# Nanobody replacements against a BlaI/MecI/CopY regulator

The target is a bacterial transcriptional regulator of the BlaI/MecI/CopY family: MRKPRVPPRPPSGFSRRERQIMDIVYRLGTATAADIHARMSDPPTYTTVRGLLRILVNKNHLVVRSDGARFVYHPRTPRRHAGTSTLAHVIRTFFDGSAASAMAALLGSADLELSRSELQRISSMIKRARAKAERT

The starting binder is a nanobody, numbered sequentially along its chain: EVQLVESGGGLVQAGGSLRLSCAASGFTVSKYHPTWYRQAPGKEREWVAAILEDGSTYYADSVKGRFTISRDNSKNTVYLQMNSLKPEDTAVYYCNVMVLTKGGLEKDYWGQGTQVTVSS

Predicted complex (target, then binder):
């Protein structure tokens, strides 16, 4: 089944600064322009950040509300859905659609050392998934 | 006092071109992010294009490649060059700016709009 033409589509074609802003807002949950500007690397001017926030609202990636004193932004797409969509994109782009290849890379990475408890949790999740699939 | 006055609308044949102007007073257009919106009858207002303080430009997908936003800082004016016009571009076009008020609250200002009608 190919995709519908209507939002919500996974965001693609974000500029570097738009991506920075979206990442910050997802991490914070809700954020003001000041919160975002303070956390951007190599930041543009505050006024440019305000403009980019309006762009992202106009593109339906952010929702804005007034709390009486200032505008507060939060993502239109829930964090969990955005996270799984991003992960799927990484798997498609860099691992040829193979979740096994992506997991192998993760487990073999010196930069992402998993704790013993995390490894046990992952192992248990795999065991349950295999048992479920084999029951069909 | 912030004021925005749009002009340049009219009737044009499909495939034609128009240039809209938004003359601004009470603020300096280059220090803000003036924006064009449009509203067709019976539809919600739709974002069209914006120019940011740093000069970067952004467009809605429906107009990308056909419309160009620009500004002339000496005239404190923002333009929307509209090429390859289609009947679905028929709308009232509004210029908008969001300005920080005293006390840090952001306020939208709107012009009265200019009608664009594209005949098929």
């Amino acid at each position: 089944m190919r995709k519908p033409r209507v939002p919500p589509r996974p965001p693609s074609g974000f500029s570097r600064r738009e991506r920075q802003i979206m990442d910050i807002v997802y991490r914070l949950g809700t954020a003001t322009a000041a919160d975002i500007h303070a956390r951007m690397s190599d930041p543009p001017t505050y006024t440019t950040v305000r403009g980019l926030l309006r762009i992202l609202v106009n593109k339906n990636h952010l929702v804005v509300r007034s709390d009486g004193a200032r505008f507060v932004y939060h993502p239109r797409t829930p964090r969990r859905h955005a996270g799984t969509s991003t992960l799927a994109h990484v798997i498609r782009t860099f691992f040829d659609g193979s979740a096994a290849s992506a997991m192998a890379a993760l487990l073999g990475s010196a930069d992402l050392e998993l704790s013993r408890s995390e490894l046990q949790r992952i192992s248990s999740m795999i065991k349950r998934a295999r048992a479920k699939a084999e029951r069909t | 006092e912030v004021q925005l006055v749009e002009s340049g609308g009219g009737l044009v044949q499909a495939g034609g071109s128009l240039r809209l102007s938004c003359a601004a007073s009470g603020f300096t257009v280059s220090k803000y992010h003036p924006t064009w919106y449009r509203q067709a009858p019976g539809k919600e207002r739709e974002w069209v294009a914006a120019i940011l303080e740093d000069g970067s430009t952004y467009y809605a997908d429906s107009v990308k490649g056909r419309f160009t936003i620009s500004r002339d800082n000496s005239k404190n004016t923002v333009y929307l060059q509209m090429n390859s016009l289609k009947p679905e571009d028929t709308a009232v076009y509004y210029c908008n700016v969001m300005v920080l008020t005293k006390g840090g609250l952001e306020k939208d200002y709107w012009g009265q709009g200019t009608q664009v009608t594209v005949s098929s």

Every structure and change in binding here is predicted, not measured.

1. Our first candidate changes the binder's CDR2 loop: Leu52 to Gly, Glu53 to Ser and Tyr58 to Val. The leucine rests on the target's Gly51 and Leu52, the glutamate hydrogen-bonds to its Thr45, and the tyrosine covers its Leu52 and Ile55. When you make these replacements, predicted affinity falls sharply. No reliable bound structure emerges, perhaps because the smaller side chains leave the target's helix uncovered.

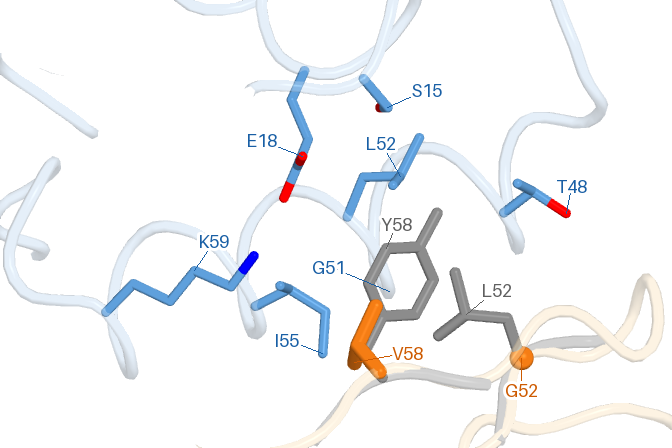
Tyr58 to Val and Leu52 to Gly are overlaid on the earlier pose, old side chains gray and new ones orange, with target Gly51, Leu52 and Ile55 in blue. Throughout, dashed lines are the polar contacts of just the one model drawn; the text follows the consensus of the predictions, so the two can differ.

2. Next come Glu53 to Tyr and, in CDR3, Leu105 to Asn and Asp108 to Tyr. The glutamate bonds to target Thr45, the leucine touches target Ala69, and the aspartate forms a salt bridge with target Arg54. The calculation suggests much poorer binding. The binder cannot be placed with confidence, plausibly because the acidic groups serving Thr45 and Arg54 are gone.

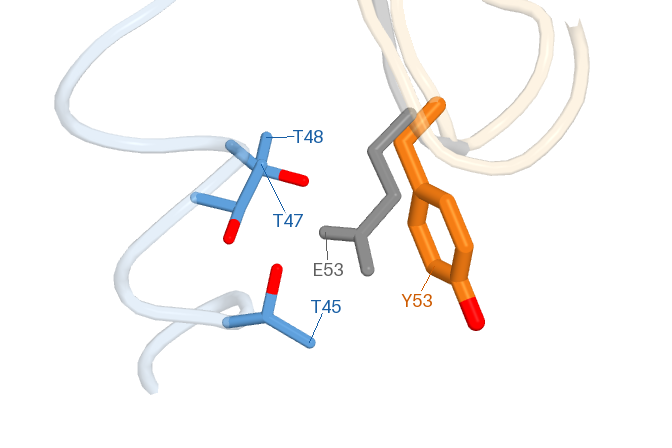
Glu53 to Tyr appears beside target Thr45, Thr47 and Thr48.

3. Now take Glu53 to Asp, Met98 to Val and Gly103 to Asp. The glutamate meets target Thr45 and Thr47; in CDR3, the methionine lies against target Arg54 and Phe71, and the glycine has no regular partner. The predicted call is enhanced binding, so this becomes the working design. Asp53 hydrogen-bonds to target Thr45 and Thr48, suggesting that a shorter acid fits these hydroxyl groups well. Val98 makes a backbone hydrogen bond with target Arg50, and Asp103 stays free, but we cannot separate their contributions.

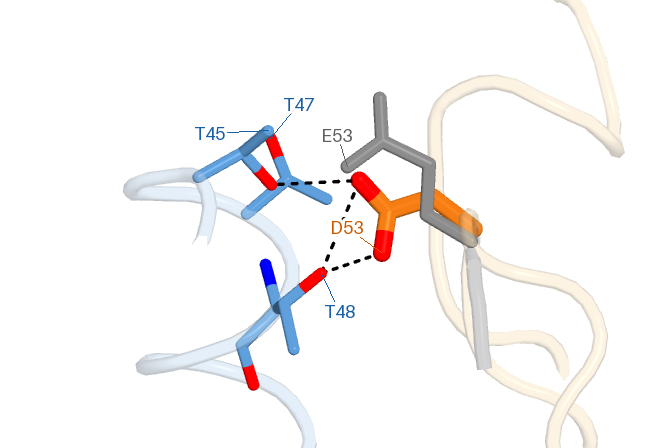
Glu53 to Asp is shown with target Thr45, Thr47 and Thr48.

4. This candidate carries His33 to Tyr, Leu52 to Met and Gly104 to Leu. The histidine, in CDR1, lies on the target's Arg50, Gly51 and Arg54, the leucine covers its Gly51 and Leu52, and the glycine grazes its Ala69. Versus the working design, this is predicted to be the weaker binder. Tyr33 reaches target Thr47 but leaves Arg54, Met52 trades target Leu52 for Thr48, and Val98 loses its contacts. The bigger ring may displace its neighbours.

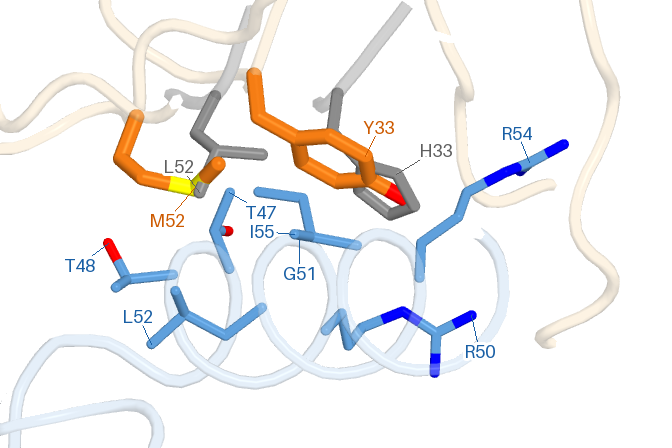
His33 to Tyr and Leu52 to Met face target Thr47, Thr48, Arg50 and Gly51.

5. Consider Lys31 to Asn, Leu52 to His, Asp53 to Ile and Asp54 to Ser. Binder Leu52 covers target Gly51 and Leu52, and Asp53 bonds to target Thr45 and Thr48, while the others only brush the threonines. The computed result is a large regression, with no dependable pose. Putting a polar ring on a greasy patch, and a hydrocarbon beside hydroxyls, probably mismatches both surfaces.

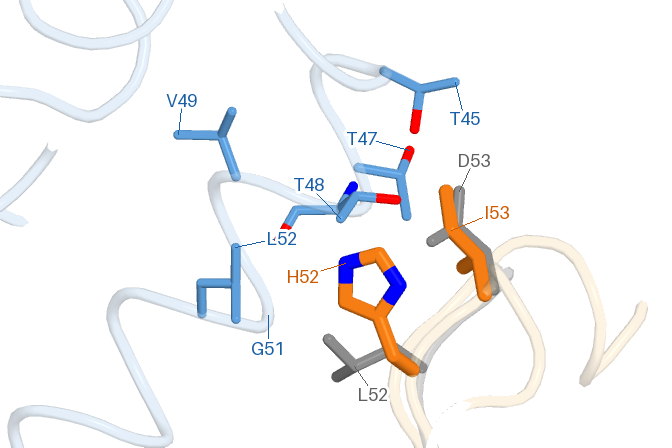
Leu52 to His and Asp53 to Ile are overlaid on the earlier pose near target Thr45, Thr48, Gly51 and Leu52.

6. Here we have Leu52 to Val, Val98 to Thr and Leu100 to Arg. Binder Leu52 sits on target Gly51 and Leu52, Val98 touches target Arg50 and Phe71, and Leu100 leans on that same arginine. Put these in, and modelled affinity drops steeply. Thr98 and Arg100 hydrogen-bond to target Arg54 and Tyr46 respectively, but Val52 no longer reaches target Leu52. The new polar contacts apparently cannot repay the lost hydrophobic packing.

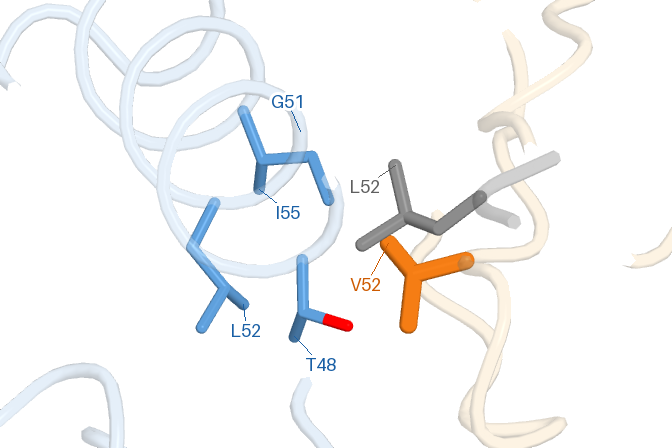
Leu52 to Val is drawn with target Gly51, Leu52 and Ile55.

7. The next replacements are Asp53 to Lys and Asp54 to Phe. The first aspartate bonds to target Thr45 and Thr48, and the second skims Thr48. Modelling suggests far poorer binding. No convincing complex forms, and a likely reason is that long, positive lysine cannot accept hydrogen bonds as aspartate does.

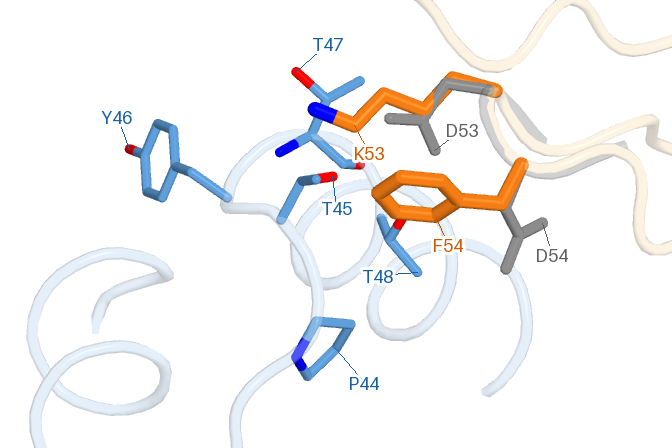
Asp53 to Lys and Asp54 to Phe are overlaid on the earlier pose by target Thr45, Thr47 and Thr48.

8. Let's look at Ala50 to Gly, Val98 back to Met and Glu106 to Asp. The alanine grazes target Ile55, while the valine and glutamate both engage target Arg50 and Phe71. The prediction is reduced binding. Asp106 keeps the salt bridge to Arg50 but loses hydrogen bonds to the target's backbone at Ala69 and Phe71, and Met98 lets go of Phe71. A looser hold on that target loop may be the cost.

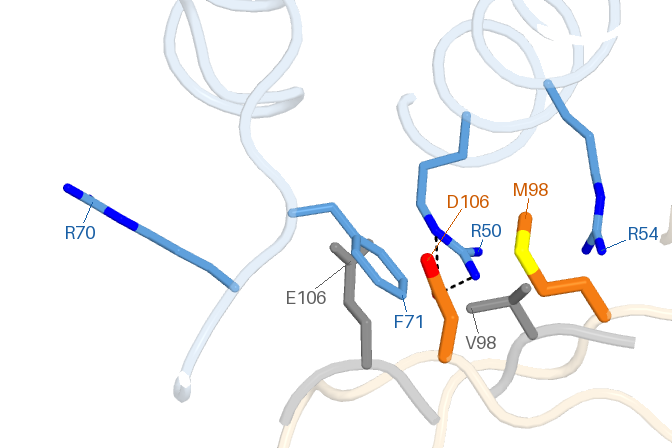
Glu106 to Asp and Val98 to Met appear with target Arg50, Arg54 and Phe71.

9. Now try His33 to Trp and Gly104 to Trp. The histidine contacts target Arg50, Gly51 and Arg54, and the glycine just reaches target Ala69. Against the working design, this candidate is expected to bind more weakly. Trp33 adds target Thr47 and Trp104 makes only glancing contact, while binder Val98 and Glu106 lose hydrogen bonds. As with tyrosine, bulk at position 33 may unsettle CDR3.

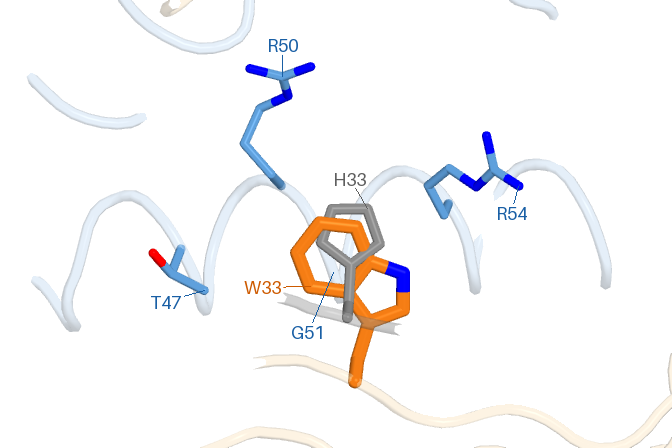
His33 to Trp is shown against target Thr47, Arg50, Gly51 and Arg54.

10. This candidate combines His33 to Thr, Tyr58 to Ile and Leu105 to Trp. The old residues touch the target around Gly51, at Ile55 and at Ala69, respectively. We get a large predicted step backward. Without a trustworthy pose, contacts cannot explain it, though losing the broad ring of Tyr58 is one suspect.

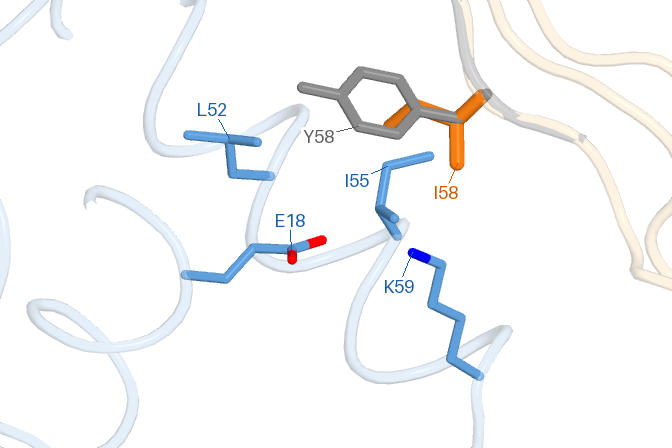
Tyr58 to Ile is overlaid on the earlier pose near target Glu18, Leu52 and Ile55.

11. Within CDR3, take Leu100 to Phe, Lys102 to Arg, Leu105 to Phe and Asp108 to Asn. The leucines touch target Arg50 and Ala69 respectively, the lysine is free, and the aspartate now only grazes target Arg54 and Phe71. When you put these in, predicted affinity rises, and we have a new working design. Phe100 spreads over the target's Thr47, Arg50 and Gly51, Phe105 covers its Ala69 through Phe71, and Asn108 hydrogen-bonds to its Arg54. Binder His33 gains a bond to the backbone of target Thr47, while Asp53 loses its bond to Thr45. Flat rings plausibly cover these surfaces better, although no replacement is tested alone.

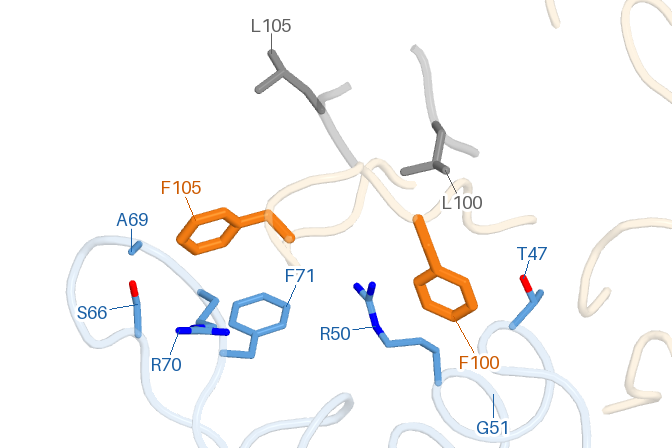
Leu105 to Phe and Leu100 to Phe appear with target Thr47, Arg50, Ala69 and Phe71, the old binder overlaid on the new pose.

12. Next are Leu52 to Tyr, Tyr58 to Thr and Glu106 to Val. The leucine and tyrosine share target Leu52 and Ile55, and the glutamate now pairs with target Arg54. The calculation points to much poorer binding. It finds no credible arrangement, perhaps because the hydrophobic fit and a salt bridge are disturbed together.

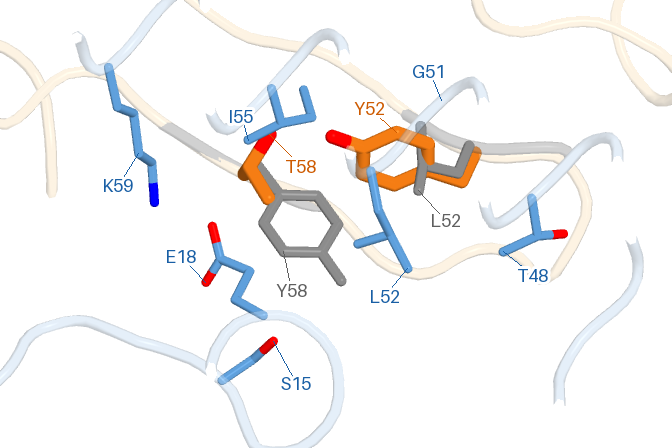
Leu52 to Tyr and Tyr58 to Thr are overlaid on the earlier pose beside target Glu18, Gly51, Leu52 and Ile55.

13. We turn to Leu52 to Phe, Val98 to Ala, Thr101 to Ser and Asn108 to Gln. The leucine covers target Gly51, Leu52 and Ile55, the valine and asparagine hold target Arg54, and the threonine brushes target Arg50. The predicted call is greatly reduced binding. Phe52 keeps those partners and adds target Thr48, but Gln108 scarcely meets Arg54, and binder His33 loses its hydrogen bond. The larger side chains may spoil the geometry that hydrogen bonds need.

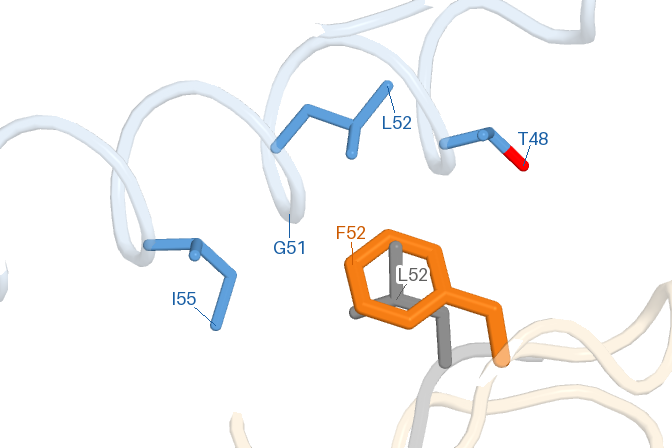
Leu52 to Phe faces target Thr48, Gly51, Leu52 and Ile55.

14. Here are Thr35 to Ser, in CDR1, and Thr101 to Ile. These threonines lightly touch target Arg54 and Arg50, respectively. Versus the working design, this candidate is predicted to bind more strongly, and it is carried forward. Neither new residue keeps a consistent contact, and Phe105 loses a backbone hydrogen bond with target Arg50, so the contacts do not explain the gain.

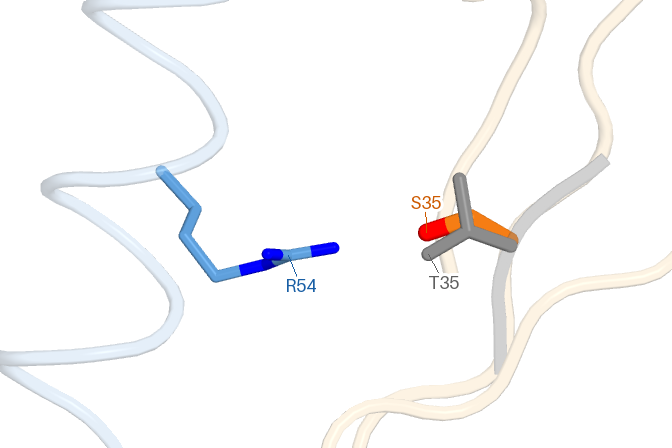
Thr35 to Ser is drawn beside target Arg54.

15. Now consider Lys31 to Arg and His33 to Val. The lysine has no lasting partner, while the histidine bonds to the backbone of target Thr47 and rests on target Gly51. The computed result is essentially no change, so the working design stays. Val33 only skims those residues and Arg31 remains free, but binder Tyr58 gains a hydrogen bond to target Ser15, which may offset the loss.

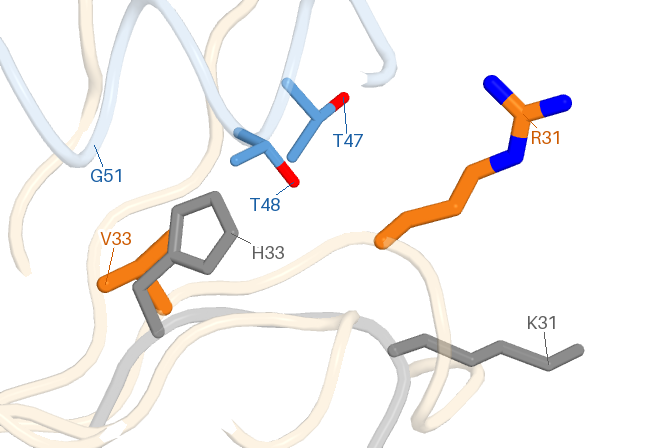
His33 to Val and Lys31 to Arg appear with target Thr47, Thr48 and Gly51.

The best design overall is candidate 14, which adds its replacements to those of candidates 3 and 11. It has a confidently modelled interface and is predicted to bind far better than the start: EVQLVESGGGLVQAGGSLRLSCAASGFTVSKYHPSWYRQAPGKEREWVAAILDDGSTYYADSVKGRFTISRDNSKNTVYLQMNSLKPEDTAVYYCNVVVFIRDGFEKNYWGQGTQVTVSS

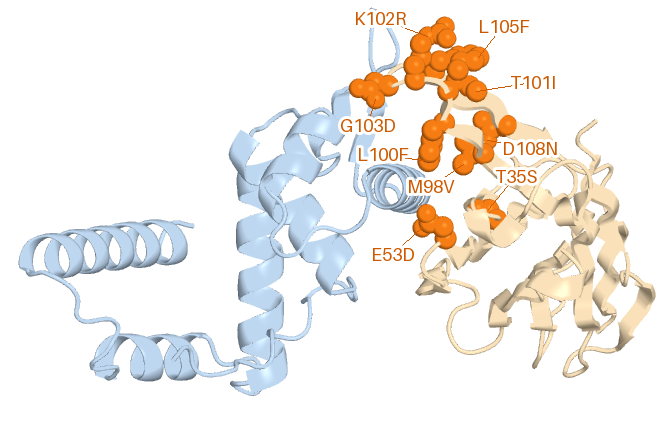
The whole final complex shows the target in pale blue, the binder in pale orange, and side chains that differ from the start as orange spheres.

So what does this target want? The predictions favor hydrophobic cover for its helix at Gly51, Leu52 and Ile55, supplied by binder Leu52, Tyr58 and framework Trp47, with framework Tyr37 bonding to target Asn58. They favor a short acid at binder position 53, beside the target's threonines. In CDR3, they favor valine at 98 and aromatic rings at 100 and 105, with Phe100 the clearer contact in the final model. Binder Asn96, Glu106 and Asn108 give target Arg54 its polar and acidic partners.

The predictions discourage replacing binder Leu52, shrinking Tyr58, removing the acid at 53, altering Glu106, or putting a larger ring at 33, where valine appears tolerated. Because the replacements always come in groups, each of these preferences remains an inference.